Designing an antibody Fv against a DinB superfamily protein

The target is a DinB superfamily protein from Flavobacteriales: MRKEDLSKTEFNPYYQTYIDKSGDLTLHSGLKINGDKTIAFLESIPEEKLEYRYVEGKWTIKEIILHLIDTERIFAYRALCIARHDQSVFPGFDQDEYVVQSNANQRHIDSLIDEYKAVRHSTIILFGSMLSTDLCRIGTASESDISPRAIAFITIGHENHHCDIIKERYL

The starting Fv, numbered sequentially along each chain: VH: QVQLQQSRAELARPGASVKMSCKASGYTSFDYFIQWVKQRPGQALEWIGYINLDTGYTKNNQKFKDKATLTADKSSSTAYMQLSSLTSDDSAVYYCARMTIDNVYWGQGTTLTVSS VL: DIVLTQSPAILSVTPGDSVSLSCRASQSISRYLHWYQQRSHESPRLLITYARKLKSGIPSRFSGNGSGTDFTLNINSVETEDFGMYFCQQMFDVDFTFGGGTKLEIK

Co-folded model of the target and the binder:
Amino acid sequence: MRKEDLSKTEFNPYYQTYIDKSGDLTLHSGLKINGDKTIAFLESIPEEKLEYRYVEGKWTIKEIILHLIDTERIFAYRALCIARHDQSVFPGFDQDEYVVQSNANQRHIDSLIDEYKAVRHSTIILFGSMLSTDLCRIGTASESDISPRAIAFITIGHENHHCDIIKERYL
Amino acid sequence: QVQLQQSRAELARPGASVKMSCKASGYTSFDYFIQWVKQRPGQALEWIGYINLDTGYTKNNQKFKDKATLTADKSSSTAYMQLSSLTSDDSAVYYCARMTIDNVYWGQGTTLTVSS
Amino acid sequence: DIVLTQSPAILSVTPGDSVSLSCRASQSISRYLHWYQQRSHESPRLLITYARKLKSGIPSRFSGNGSGTDFTLNINSVETEDFGMYFCQQMFDVDFTFGGGTKLEIK
């Protein structure tokens, strides 16, 4: 499956810019290959930059990393439930409050990268277990329609979005 | 919490250009857009376009393509809108608003008066 | 461009009346529609997201319904603070267009 297979009704148009940033790989290859690229990039970040804020009020790099991890967990949970015919309406989450309550800046970078690896590995296995019909199933999150396959491309594009911000603004 | 502070009212002559600002403050994620909206006195809201302050990504309404230019100063979290070749039809209140997936917060508006 | 047509243009009511404001889209926009209130000399205020979700802090007398092309904002028992303009906005397509507005005024 590729991002071009998505219909406009499988995701909130808000997510289009993330899907556009997800590259041109298949869903399964994209999760693996983009995950490896992200890990290599995170490992390359100088230690002195990890708690830098380029403007008052912006997140540190550690806070951005934890936001990626938290978002992927939530997205994977939604994908799991939708694939299982769960008819629940899944709420949004408060990104700023999650970052505040995370204490991300008190963590070692190795701990954050290990958590990213574990979450991405779980995501890869979960999506690898889904049938094509599961991947196309429509559920509701944040008051809008979403499919598991749309979630996968949004996950890839969302991490690329934040990695680009780190490269351009923090390094 | 993000707050939006817009620049002060503007007076301009026909044919001139003006540049308005919209400054975001507070802790913010990078998962949002700033939209710009025009409202002439007693009239409807018109969508001009949006910009992401941190990436510079923009989308403009085709109607305003040659009228409005959206830019950002990434170091100060400030969005700008430049209006060119001003006419009396450009006299309006201009709003910026922060859009996330589930919320919209509005600035206070900037009044532009174009007169000879 | 997706055109949003709001009706009626003006709605004159007495406080305590219940009203329905219509927004019709020129094509299906699913539920990607927000409702705003604008009181005189104020910025717009978000009331309803995604056609039906009441924003936190908005009184429960406001509600939204609809999907596809036909959308309704309902106000049960209008209060004096509710008079003003009401706008719909779609976020389905690349341009986030607004409706022409409905003025809610005292009879």

All structures and binding changes here are computed predictions, not measurements.

1. Q: What do VH D31N, VH I101P, VL K53F and VL V94L do together? VH D31 hydrogen-bonds to target Y14, Y18, H67, Q95, H158 and H162. VH I101 rests against target Y14, Y15 and S142, VL K53 meets target E143, and VL V94 has no steady partner. A: Computed binding goes up, making this the incumbent, the design that further replacements build on. VH N31 shifts to target Y14, T17 and Y18, and the VH P101 backbone bonds to target N12. VL F53 adds target V89, while VL L94 reaches target P13. The added nonpolar contact may help, though this round cannot apportion credit.

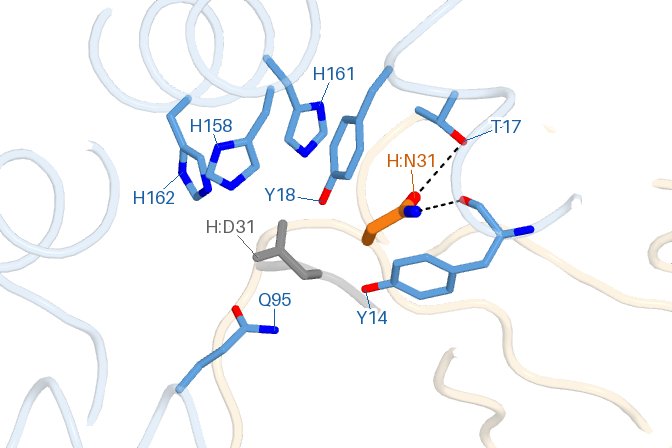
VH D31N, with the old side chain gray, the new one orange, and target residues including Y14, Y18 and Q95 blue. In every panel, a dashed line is a polar contact in that particular model; the description keeps to bonds found in a majority of the models.

2. Q: How about VH S29L, VH F30D, VL M91A and VL D95A? VH S29 grazes target K58, and VH F30 lies against target W59, H162 and I165. VL M91 brushes target P13, and VL D95 makes no lasting contact. A: The variant is predicted to bind better and becomes the incumbent. VH L29 settles among target W59, I64, I165 and Y170, while VH D30 hydrogen-bonds to target Y18, H67, Q95, H158 and H162. Plausibly, leucine takes over the greasy patch while aspartate fills the polar site vacated in round 1.

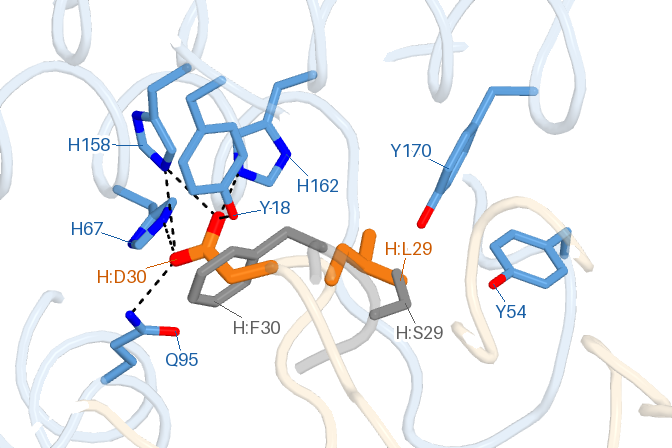
VH F30D and VH S29L, with target residues including H67, Q95, H158, H162 and Y170.

3. Q: What follows from VH T28S, VH T55I, VH M99Q and VL F53K? VH T28 touches target W59 and bonds to Q95 and D96. VH T55 has no steady partner, VH M99 skims target N12 and Y14, and VL F53 covers target V89 and E143. A: Computed binding goes down sharply. VH S28 keeps the same partners, and VH I55 and VH Q99 make only glancing contact. VL K53 forms a salt bridge with target E143 but loses V89, a possible source of the drop.

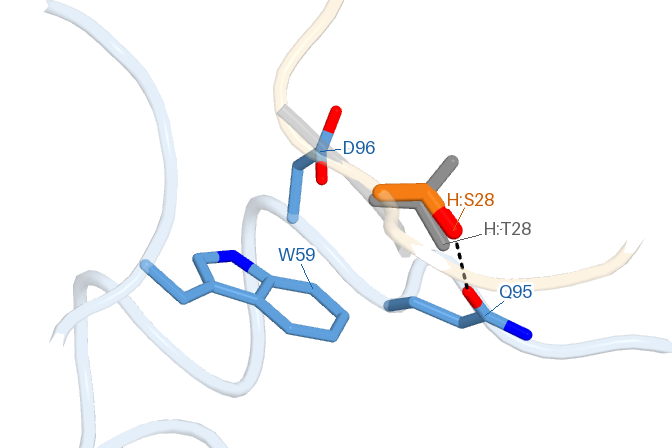
VH T28S beside target W59, Q95 and D96.

4. Q: What about VH T28D, VH D30L, VH P101L and VL F92W? VH T28 bonds to target Q95 and D96, and VH D30 to the target's histidine cluster (H67, H158, H162). VH P101 sits against target Y14 and Y15, and VL F92 grazes target T9 and P13. A: This is expected to be a much weaker binder. VH D28 loses the hydrogen bonds, and VH L30 leaves the histidines for target I165. Extra contacts from VH L101 and VL W92 apparently cannot replace that polar network.

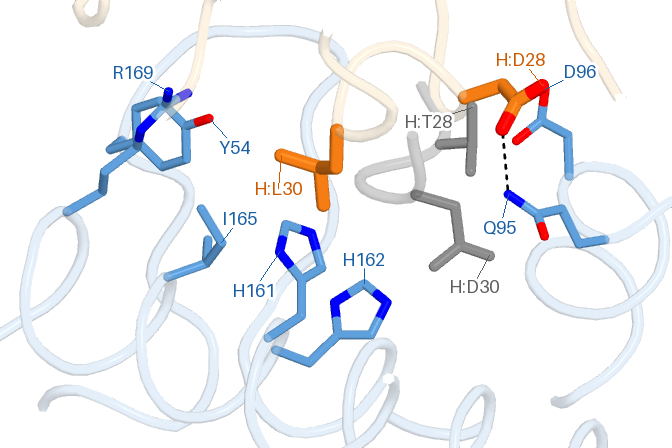
VH D30L and VH T28D, with target residues including Q95, D96, H162 and I165.

5. Q: What does VL F53K do alone? The phenylalanine lies against target V89 and E143. A: The design is predicted to bind far worse. Lysine gains a salt bridge to target E143 but gives up V89, and VH D102, VL T49 and VL K55 lose their contacts with target E143. The ring likely supports a neighborhood worth more than the new charge pair. This replacement could by itself account for round 3.

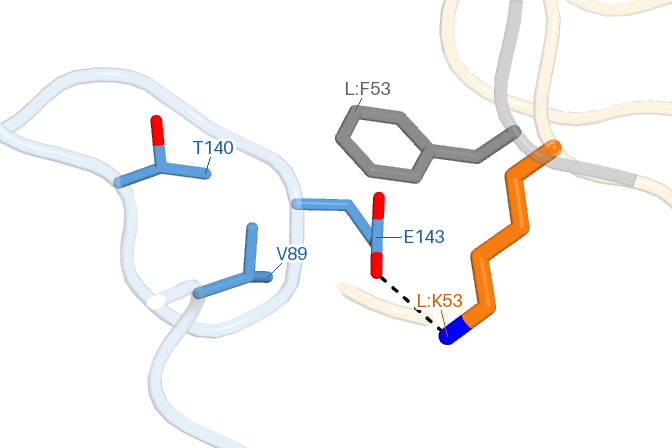
VL F53K beside target V89, T140 and E143.

6. Q: How does VL Y32E fare? The tyrosine touches target P13 and S144 and bonds to the backbone of target D145. A: Computed binding goes down. Glutamate loses those contacts and puts a negative charge near target D145. Both lost packing and repulsion probably contribute.

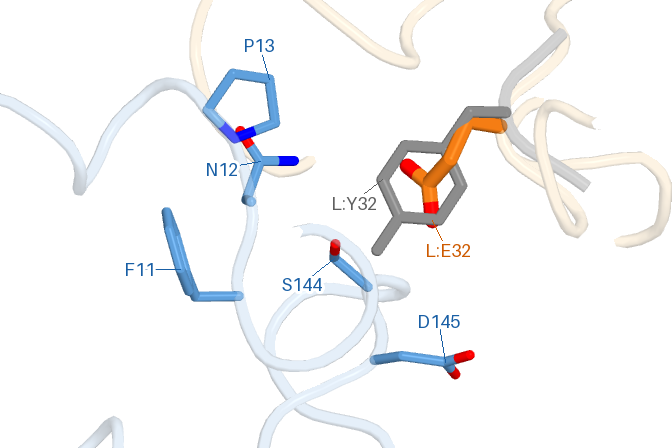
VL Y32E, with target residues including P13, S144 and D145.

7. Q: What happens with VH L29I, VH P101L, VL S30D and VL Y32S? VH L29 occupies the greasy patch, and VH P101 meets target Y14 and Y15. VL S30 brushes target D145, while VL Y32 engages target P13, S144 and D145. A: A much weaker binder is expected. The Fv cannot be placed on the target with confidence, so there are no reliable contacts to explain why.

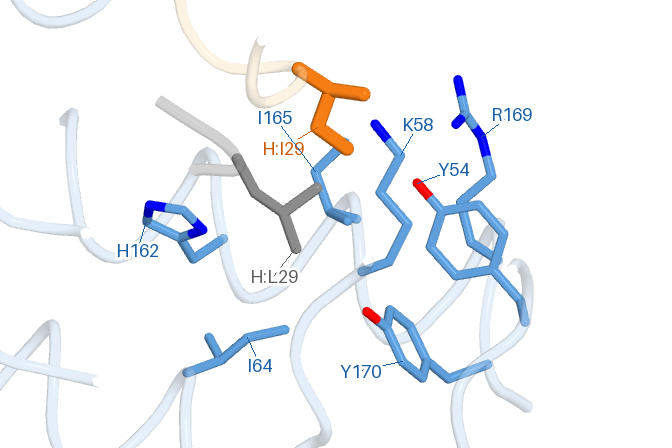
VH L29I, with target residues including I64, I165 and Y170.

8. Q: And VH L29S, VH D102E, VL F53K and VL A91M? VH L29 contacts target W59, I64, I165 and Y170, and VH D102 meets target S142 and E143. VL F53 covers target V89 and E143, and VL A91 skims target P13. A: Computed binding falls steeply. VH S29 retains only a backbone bond to target H161, VH E102 touches target G92 and S142, and VL M91 stays peripheral. Emptying the greasy patch probably hurts, but VL F53K is already costly alone.

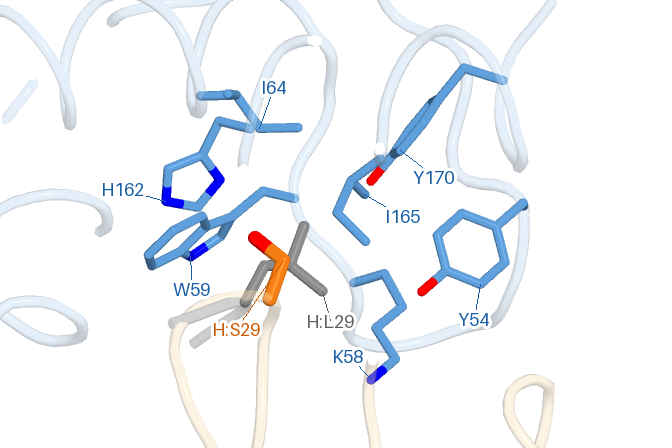
VH L29S, with target residues including W59, I64, I165 and Y170.

9. Q: What comes of VH G26N, VH Y27Q, VH P101M and VL D93V? VH Y27 rests on target G57 and K58, its backbone bonded to target D96, and VH P101 meets target Y14 and Y15. VH G26 and VL D93 make only light contact. A: The variant is predicted to bind worse. VH M101 adds target N12 and S142, but VH Q27 merely grazes target K58, and VH N26 and VL V93 find no steady partner. Losing the tyrosine's contacts may outweigh the gains.

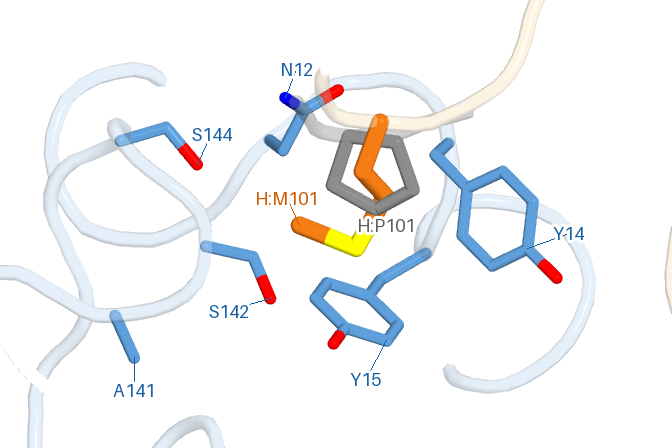
VH P101M, with target residues including N12, Y14, Y15 and S142.

10. Q: What does VH L29I do by itself? The leucine nestles against target W59, I64, I165 and Y170. A: Computed binding goes down, so the round 2 design remains the incumbent. Isoleucine stays in the patch but trades target Y170 for H162. The two side chains are isomers, which suggests that shape matters: branching next to the backbone may fit less well here.

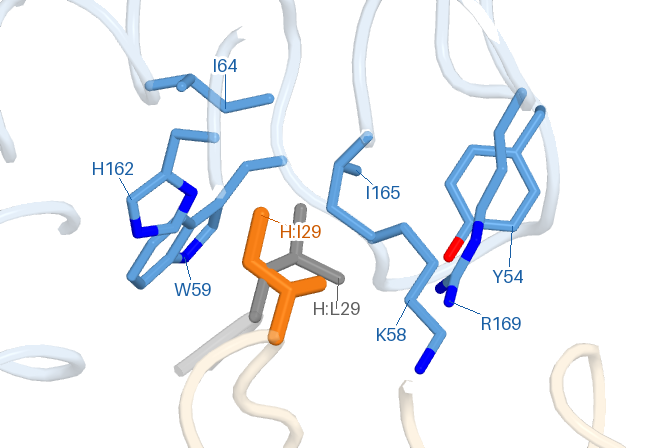
VH L29I, with target residues including W59, I64, H162 and I165.

11. Q: How does VH D54N fare? The aspartate holds target R169 through a salt bridge and a backbone hydrogen bond. A: This is expected to be a stronger binder, and it becomes the incumbent. The neutral asparagine keeps the backbone bond and loses the salt bridge. The contacts do not explain the gain.

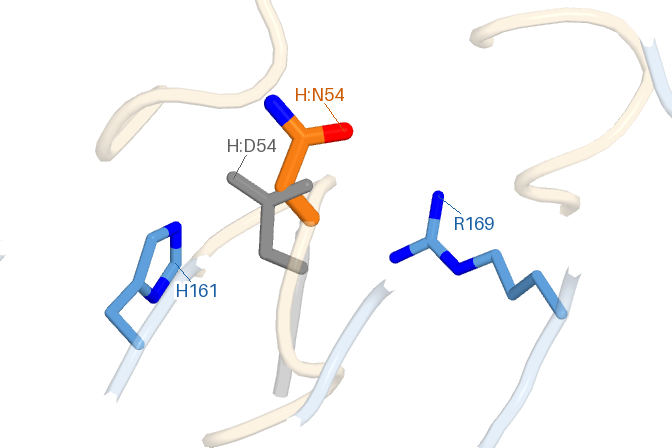
VH D54N beside target H161 and R169.

12. Q: What about VH D30G, VH N31D, VH N54D and VH P101I? VH D30 bonds to the histidine cluster, VH N31 to target Y14, T17 and Y18, and VH N54 to target R169. VH P101 touches target Y14 and Y15. A: The design is predicted to bind far worse. VH I101 adds target N12 and S142, but the other replaced positions lose all steady contact. Aspartate at VH 31 does not reclaim the histidines here, and the lost hydrogen bonds are a likely cause.

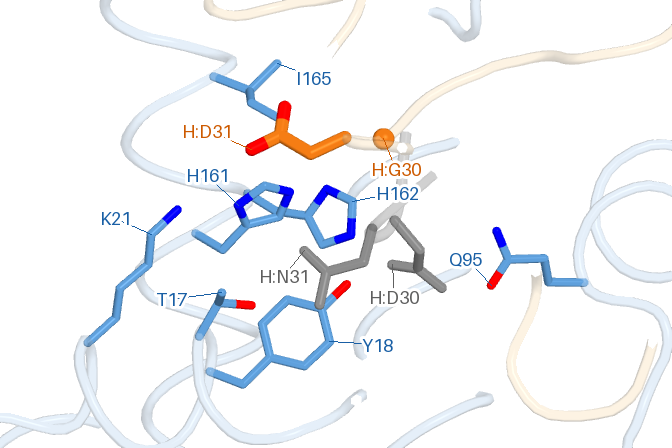
VH D30G and VH N31D, with target residues including T17, Y18, Q95 and H162.

13. Q: What follows from VH N31D, VH N54D, VH D102N and VL F53K? VH N31 engages target Y14, T17 and Y18, and VH N54 bonds to target R169. VH D102 and VL F53 both lean on target E143. A: Computed binding goes far down, and no dependable arrangement of the complex emerges. Rounds 5 and 11 cast suspicion on VL F53K and VH N54D, without clearing the others.

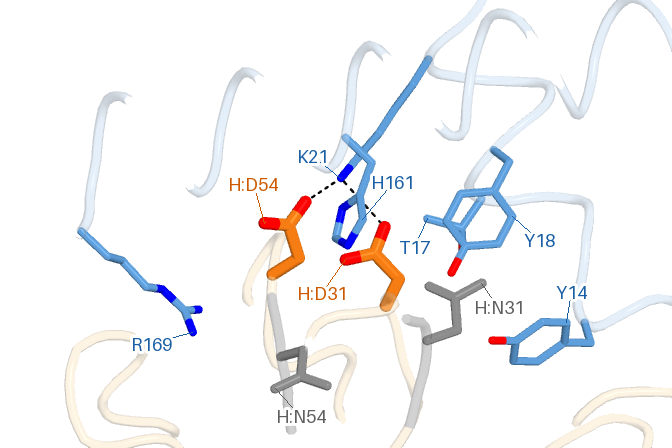
VH N31D and VH N54D, with target residues including Y14, T17, Y18 and R169.

14. Q: What does VH T55R do? The threonine lightly brushes target H161 and R169. A: A weaker binder is expected. Arginine lies against target H161 but brings its positive charge close to target K21, and that repulsion may outweigh the added contact.

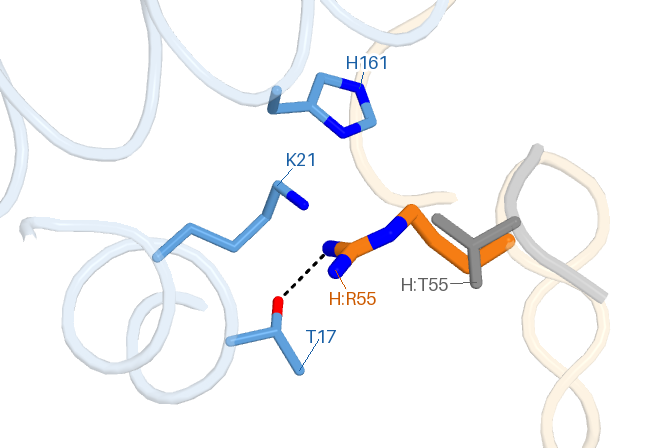
VH T55R beside target T17, K21 and H161.

15. Q: What happens with VH D30R, VH P101K, VL Y32F and VL F92S? VH D30 bonds to the target's histidines and Q95, and VH P101 meets target Y14 and Y15. VL Y32 bonds to target D145, and VL F92 skims target K8, T9 and P13. A: The variant is predicted to bind much worse. VH R30 leaves the histidines and pairs with target D96, while VL F32 touches target D145 without hydrogen bonding. VH K101 keeps the target tyrosines, and VL S92 stays marginal. The lost polar bonds probably matter, though no replacement is isolated.

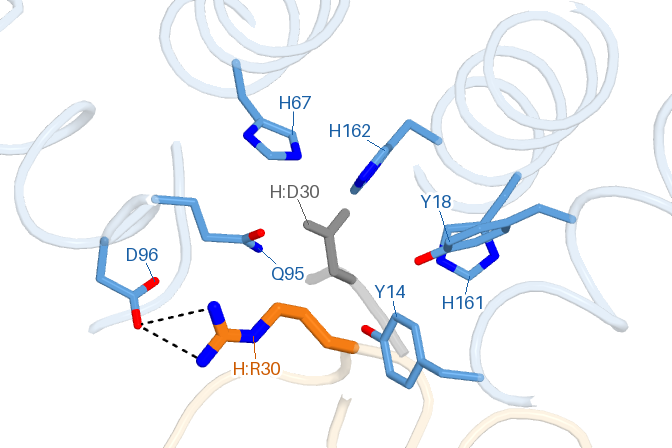
VH D30R, with target residues including H67, Q95, D96 and H162.

The best design is the round 11 incumbent, which has a confidently modelled interface and is predicted to bind far better than the start. It carries S29L, F30D, D31N, D54N and I101P in VH, and K53F, M91A, V94L and D95A in VL.

Its sequence: VH: QVQLQQSRAELARPGASVKMSCKASGYTLDNYFIQWVKQRPGQALEWIGYINLNTGYTKNNQKFKDKATLTADKSSSTAYMQLSSLTSDDSAVYYCARMTPDNVYWGQGTTLTVSS VL: DIVLTQSPAILSVTPGDSVSLSCRASQSISRYLHWYQQRSHESPRLLITYARFLKSGIPSRFSGNGSGTDFTLNINSVETEDFGMYFCQQAFDLAFTFGGGTKLEIK

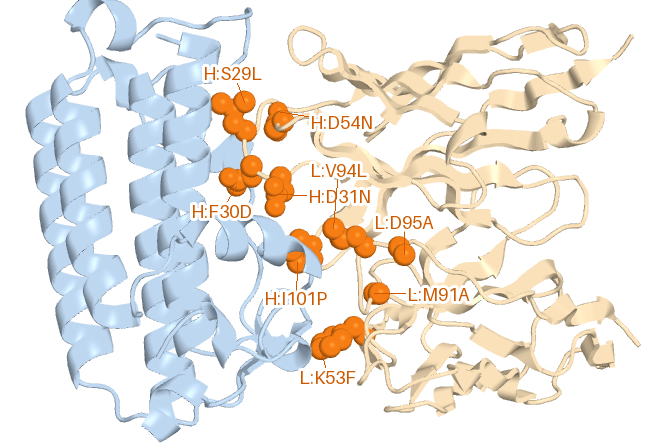
The final complex, with the target pale blue, the binder pale orange, and side chains that differ from the start as orange spheres.

The predictions favor an interface centered on the first VH loop. Leucine at VH 29 fills the greasy patch of target W59, I64, I165 and Y170. Aspartate at VH 30 bonds to the histidine cluster, and asparagine at VH 31 to target Y14, T17 and Y18, with VH Y27 and VH T28 securing the loop at target D96.

Elsewhere they favor aromatic rings, with VL F53 against target V89 and E143 and VL Y32 beside target P13 and D145, plus neutral asparagine over aspartate at VH 54. Proline at VH 101 and leucine at VL 94 appear to suit the surface around target P13 and Y14, though neither is tested alone.

The predictions argue against isoleucine at VH 29, lysine at VL 53, like charges near target D145 or K21 and, less directly, giving up VH D30. A salt bridge is no guarantee here: at both VL 53 and VH 54, the version without one is predicted to bind better.